# A nanobody against a helical face of a sigma-70 region 2 domain

A glutamate projects from one of the target's helices, placing a negative charge beside a patch of aromatic and aliphatic side chains. The target is an RNA polymerase sigma-70 region 2 domain-containing protein from Planococcaceae, and the binder is a nanobody. All structures and binding effects described here are computed rather than measured.

Target sequence: MTIDEKLMTGILNREEQALSELYDRYHRILWNIARQNNPDQSVCEQLVTHVFRTVWTKPQDFMQNRKLLAMLIECCQSQNMISTNKI

Starting nanobody: DVQLVESGGGLVQAGGSLRLSCAASGFNARLSDMYWGRQAPGKGREWVSGISWLGGITAYAKSVKGRFTISRDNAKNTLYLQMNNLKPEDTALYYCARESILEPGVDYWGQGTQVTVSS

Residues are numbered sequentially along each chain, without an antibody numbering scheme. The glutamate is target E45, and it faces the binder's CDR2 loop. CDR1 lies along the helix bearing target E16 and D24, while CDR3 reaches target R53 and W56. Each mutant is made from, and compared with, the current lead, meaning the best design so far.

## The three loops on the helical face

W53->Q in CDR2 scores below the starting design and is set aside. The binder's tryptophan rests against target Y23 and T49 and hydrogen-bonds to the threonine. Glutamine can also form hydrogen bonds but lacks the broad ring. That may account for the loss, though the mutant cannot be placed reliably on the target.

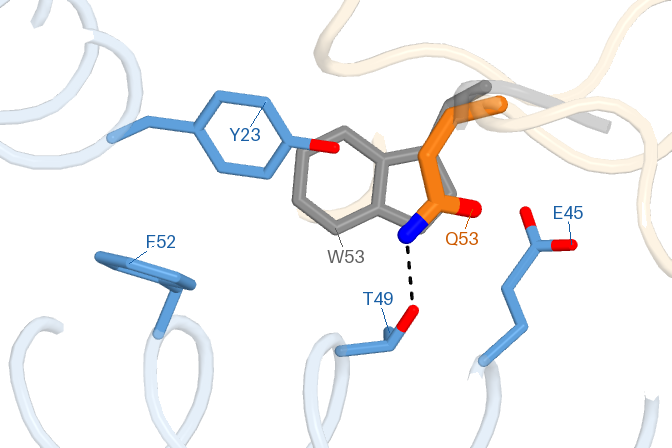
W53->Q near target Y23, E45, T49 and F52, with the old side chain gray, the new one orange and target residues blue. These views use one predicted model apiece and draw its polar contacts as dashes; a bond that most other predictions lack is treated as absent in the text.

R30->G + I101->T is predicted to be very damaging. In the current lead, binder R30 forms a salt bridge with target D24, while binder I101 touches target T49 and bonds through its backbone to target R53. Glycine cannot pair with a charge, and threonine offers less nonpolar surface. The mutant's binding geometry is uncertain, and either change could be responsible.

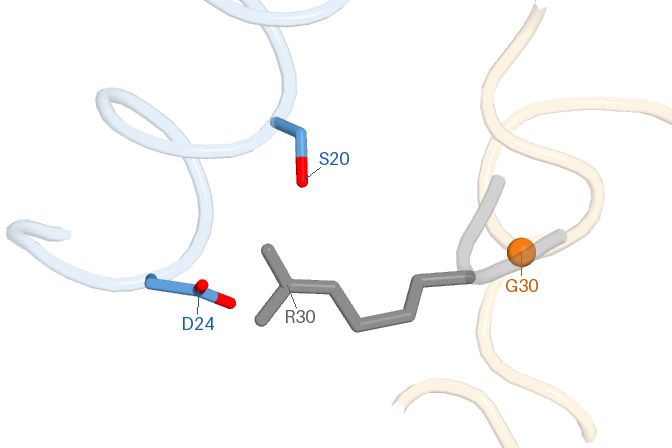
R30->G beside target S20 and D24.

L31->F in CDR1 is expected to help, and this mutant becomes the current lead. The leucine only grazes target E16, L19 and S20, whereas phenylalanine settles against L19 and S20. The larger ring probably spans a gap that leucine leaves open.

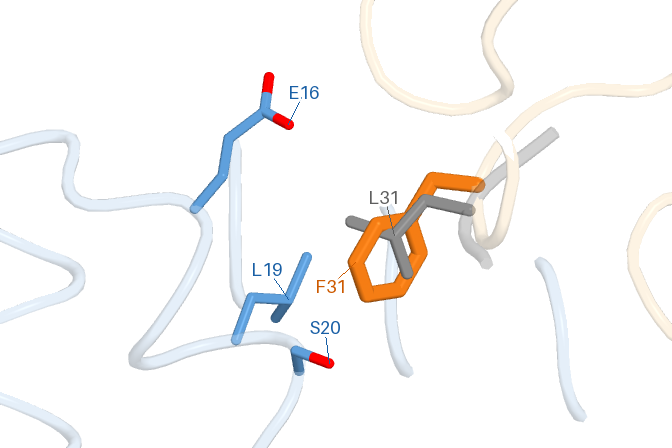
L31->F with target E16, L19 and S20.

L54->D + P104->E scores far below the new lead. Binder L54 ordinarily lies against target Y23, E45 and V48, and binder P104 against target R53. No dependable arrangement emerges for the mutant. An aspartate would bring negative charge to a largely nonpolar spot beside target E45, a plausible penalty, but one that cannot be separated from the loss of the proline.

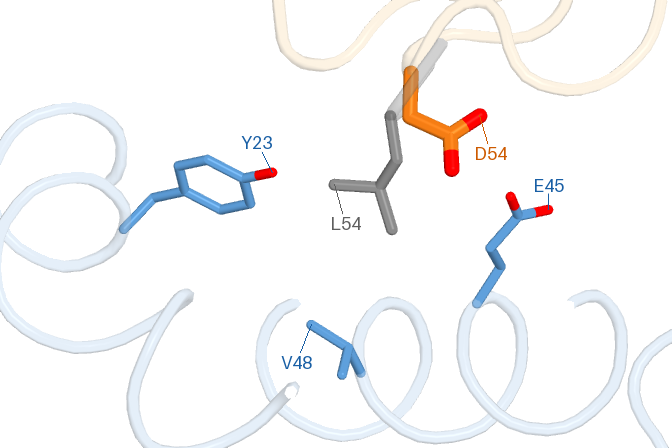
L54->D among target Y23, E45 and V48.

W53->F is far inferior by the score. The smaller ring still meets target Y23 and T49, but it no longer reaches target F52 and has no NH to donate to T49. Elsewhere, binder W47 gains contact with target I87 and binder P104 leaves target R53. Aromatic character alone appears insufficient at this position.

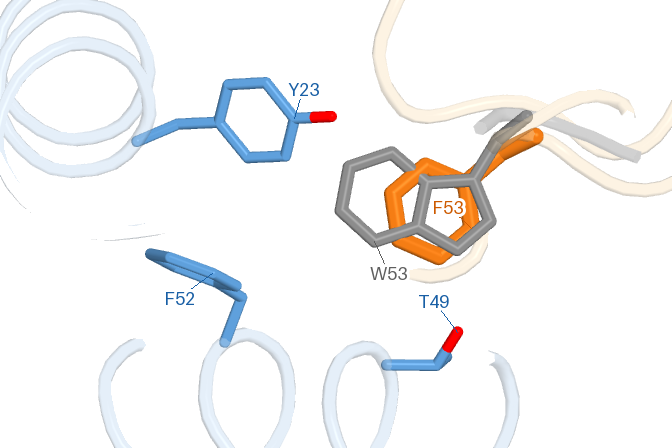
W53->F against target Y23, T49 and F52.

## The edges of the site

N28->T + G56->S is predicted to be advantageous, and both changes are carried forward. Binder G56 bonds to target Q41 and E45 through its backbone. Serine keeps the backbone bond to E45 and adds one from its hydroxyl, a good partner for a carboxylate. Binder N28 brushes target E16 and S20, while threonine makes no lasting contact in this model. Binder L54 also gains target W31, although CDR3 gives up some packing. The serine is an attractive explanation, but it is not tested alone.

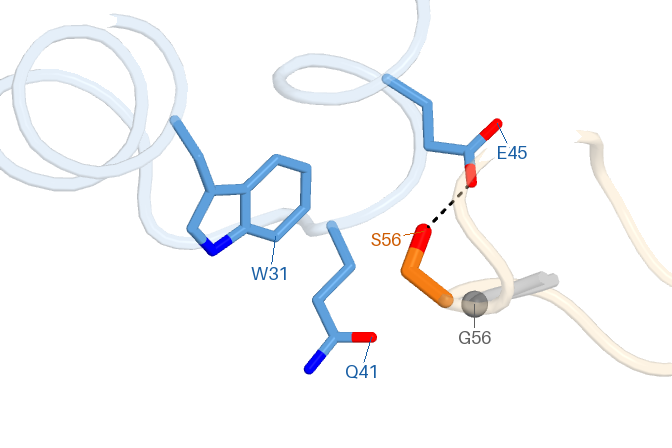
G56->S near target W31, Q41 and E45.

L102->N in CDR3 is expected to hurt badly. Leucine supplies nonpolar contact with target L19 and W56, whereas asparagine offers only a hydrogen bond to W56. The nanobody shifts, gaining backbone bonds to target E45 while binder W53 loses target Y23, V48 and its bond to T49. The leucine seems to help hold the whole interface in register.

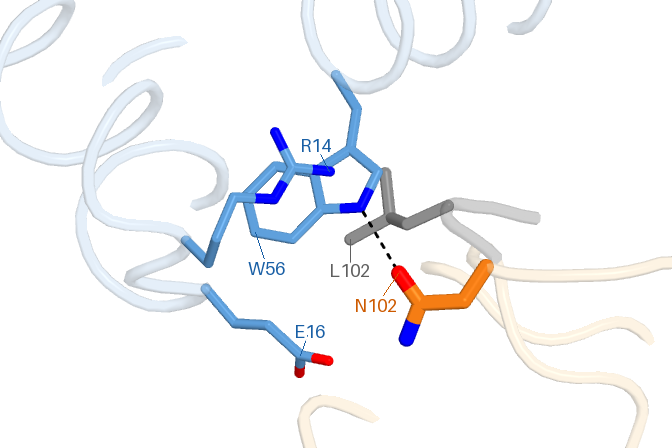
L102->N near target R14, E16 and W56, with the old binder laid onto the new pose.

A29->F + D107->L scores above the current lead and replaces it. Neither position touches the target consistently, before or after. Binder D33, Y35 and S52, however, all gain contact with I87, the last residue of the target chain. An indirect effect on loop shape is possible, but the contacts do not reveal which change matters or how.

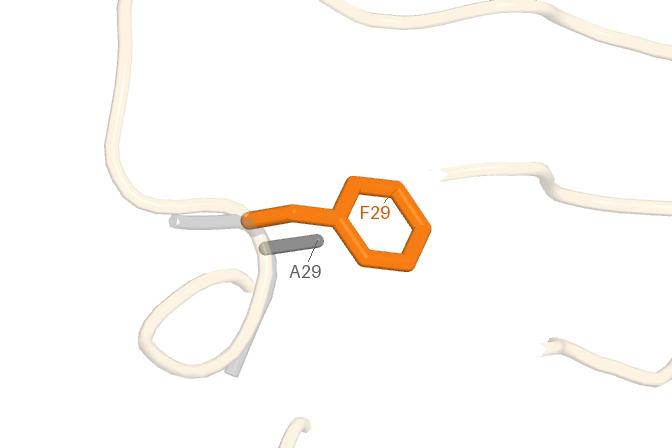
A29->F, with no target residue close enough to be drawn.

I51->L is predicted to be tolerated, scoring about level with the current lead, which stays in place. Isoleucine just skims target I87, and leucine has no stable partner. Small rearrangements nearby include a backbone bond from binder L54 to target E45 and a close approach of binder D33 to that same acid. Position 51 appears to contribute little directly.

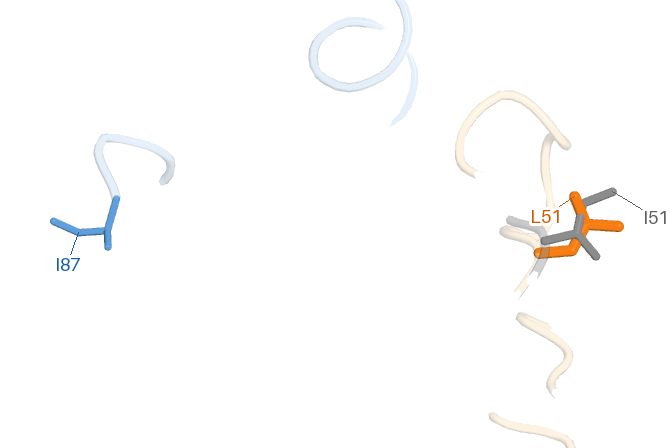
I51->L beside target I87.

## CDR1 and CDR2, from the helices to the target's tail

I57->R + P104->W is inferior by the score. Binder I57 lies across target Q41, S42, E45 and I87. Arginine keeps all but Q41 and adds hydrogen bonds to target S42 and the I87 backbone, while binder S52 loses its contact with I87. At binder position 104, tryptophan meets target R53 as proline does. The added bonds do not rescue the pair, and either bulky replacement could carry the cost.

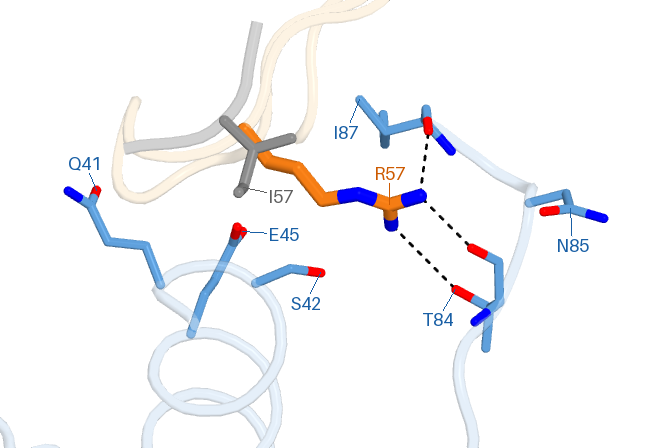
I57->R with target Q41, S42, E45 and I87.

F31->N scores far below the current lead. Asparagine exchanges the ring's packing against target L19 and S20 for a hydrogen bond to S20, and neighbouring binder R30 loses its own bonds to that serine. Together with the earlier comparison to leucine, this suggests that the position needs a large nonpolar surface.

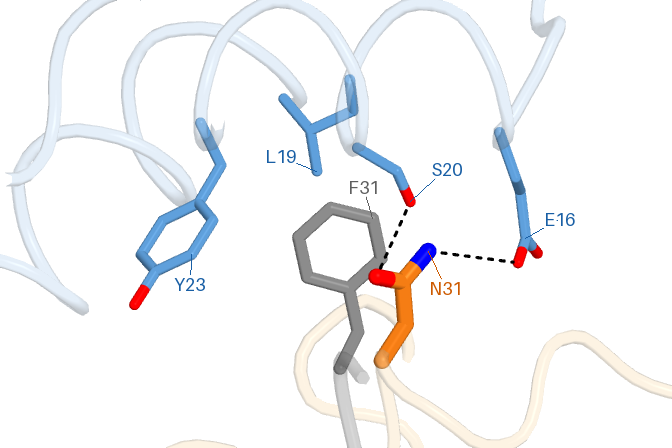
F31->N facing target E16, L19, S20 and Y23.

Y35->D + S56->G is expected to hurt. Aspartate does not maintain the tyrosine's contact with target I87, and binder D33 also loses touch with that residue. Glycine holds target E45 only through its backbone, without serine's hydroxyl bond or packing. Both changes remove contacts, so the penalty may be shared.

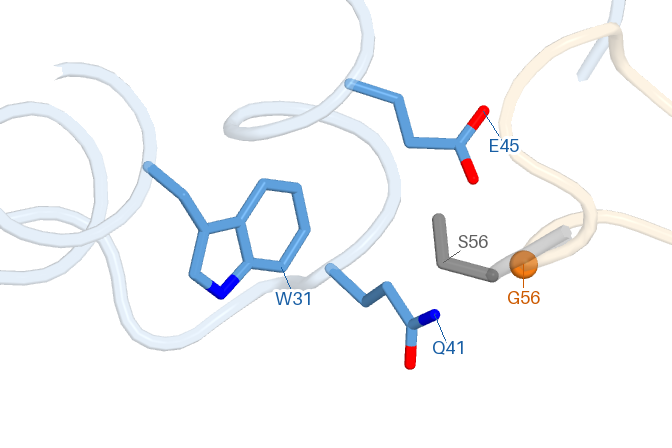
S56->G near target W31, Q41 and E45.

Y35->V + S52->N is predicted to be severely damaging. Valine falls short of target I87, which the tyrosine reaches. Asparagine still touches I87 but loses the hydrogen bond that binder S52 makes to target E45. A longer polar side chain may put its donor in the wrong place, although the missing tyrosine could matter as much.

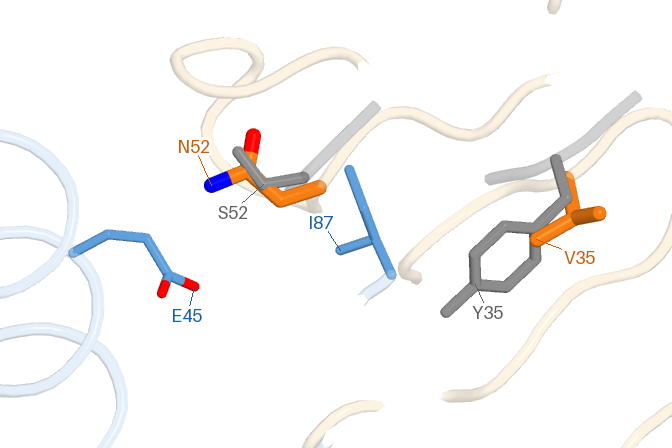
Y35->V + S52->N with target E45 and I87.

With F31->L + G50->D, the design is far inferior by the score. Leucine contacts target E16 and L19 in place of the ring's L19 and S20, reversing an earlier gain. Binder G50 lies at the fringe of target I87; aspartate finds no steady partner there, and binder D33 and Y35 both lose I87. Putting a charged side chain where there was none may compound the loss of the ring.

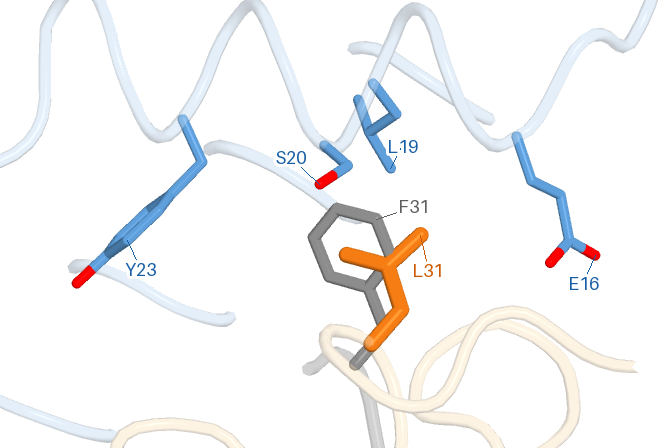
F31->L beside target E16, L19, S20 and Y23.

## Around the target's glutamate

L54->I + L102->F is predicted to be tolerated but brings no clear gain and is not kept. Isoleucine retains target E45 and V48 while giving up Y23 and W31. Phenylalanine retains target L19 and W56 and trades E16 for R53. Both positions seem to accept another hydrophobic shape, though opposing effects could be cancelling.

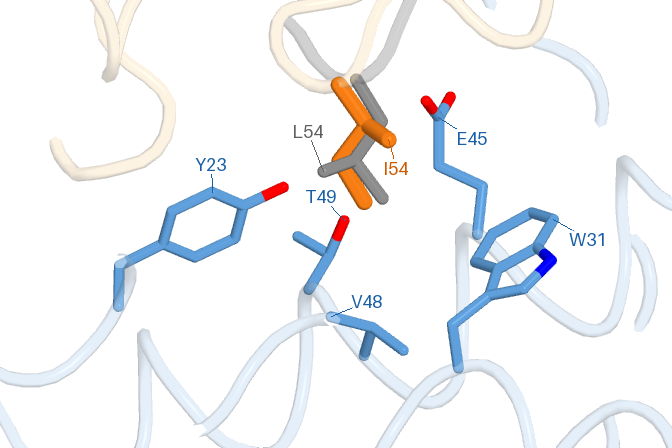
L54->I among target Y23, W31, E45, V48 and T49.

D33->E + S56->T scores about the same as the current lead, which is retained. Threonine preserves the hydrogen bond to target E45 and leans against target W31, consistent with a useful role for a small hydroxyl side chain. The new glutamate loses the aspartate's contact with target I87 and sits near E45, where repulsion might offset any benefit.

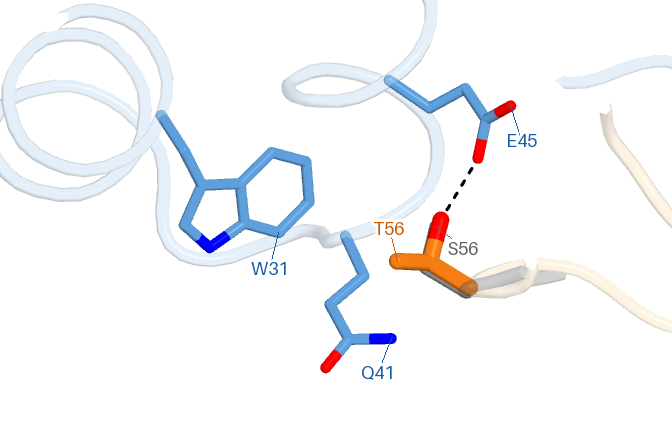
S56->T with target W31, Q41 and E45.

W53->V + I57->T is expected to hurt greatly. The tryptophan spans target Y23, V48, T49 and F52, but valine meets only target E45, through packing and a backbone bond. Threonine keeps just target I87 from the isoleucine's broad footprint. A salt bridge appears between binder E99 and target K86, apparently too little to repay so much lost packing.

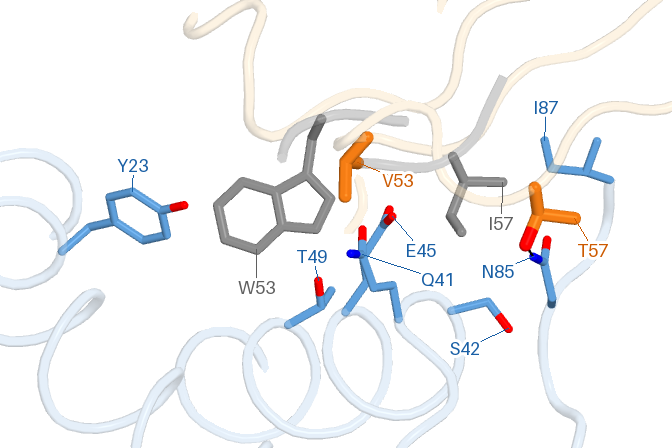
W53->V + I57->T near target Y23, Q41, S42, E45, T49 and I87.

S52->T + W53->F scores far below the current lead. Threonine preserves serine's bond to target E45 and its contact with target I87, although binder I57 loses I87. Phenylalanine touches only target T49, without the hydrogen bond. Because W53->F is very damaging by itself in an earlier lead, it is the likelier cause.

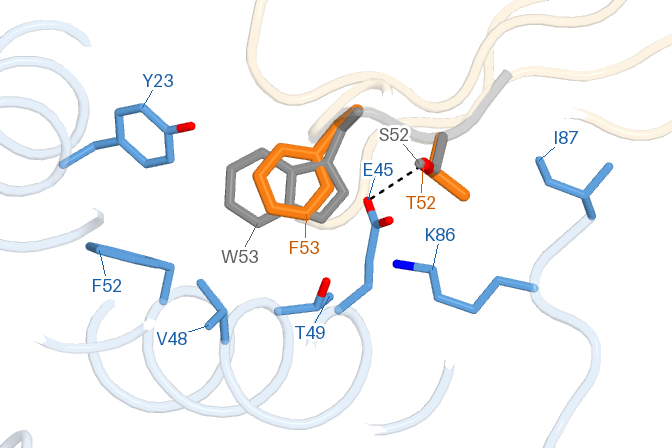
S52->T + W53->F with target Y23, E45, V48, T49, F52 and I87.

## The assembled interface

The best design overall carries N28->T + A29->F + L31->F + G56->S + D107->L. It scores far above the start, and its interface is predicted with confidence. In this model, binder T28 also touches and hydrogen-bonds to target E16.

Final nanobody: DVQLVESGGGLVQAGGSLRLSCAASGFTFRFSDMYWGRQAPGKGREWVSGISWLGSITAYAKSVKGRFTISRDNAKNTLYLQMNNLKPEDTALYYCARESILEPGVLYWGQGTQVTVSS

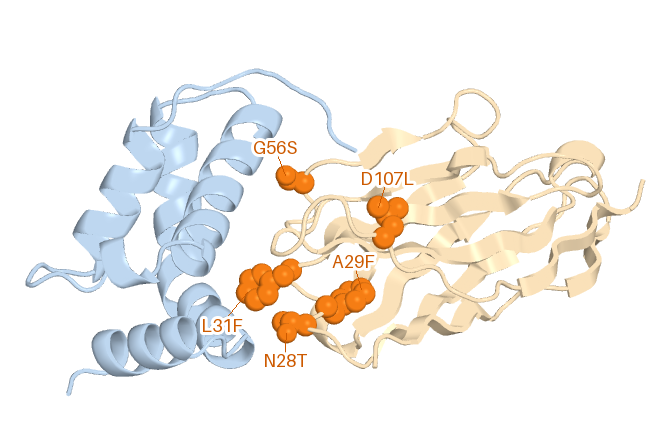
The final complex, with the target pale blue, the binder pale orange and side chains that differ from the start shown as orange spheres.

The predictions favor a binder built around tryptophan at position 53, covering target Y23, V48 and F52 while bonding to T49. They favor phenylalanine at binder position 31 against target L19 and S20, and a hydrophobic residue at 102, leucine or perhaps phenylalanine, against target L19 and W56. Single changes support the importance of each of these positions.

Paired changes give less certain support for aliphatic side chains at binder positions 54 and 57, and for small hydroxyl donors at 52 and 56 directed at target E45. They also suggest keeping binder R30 opposite target D24, binder I101 on target T49, and binder Y35 against target I87.

The changes to avoid are those that shrink the tryptophan or trade nonpolar packing for a small polar group, and probably those that add acids at binder positions 35, 50 or 54. On this surface, the predictions favor new hydrogen bonds when the central hydrophobic contacts stay intact.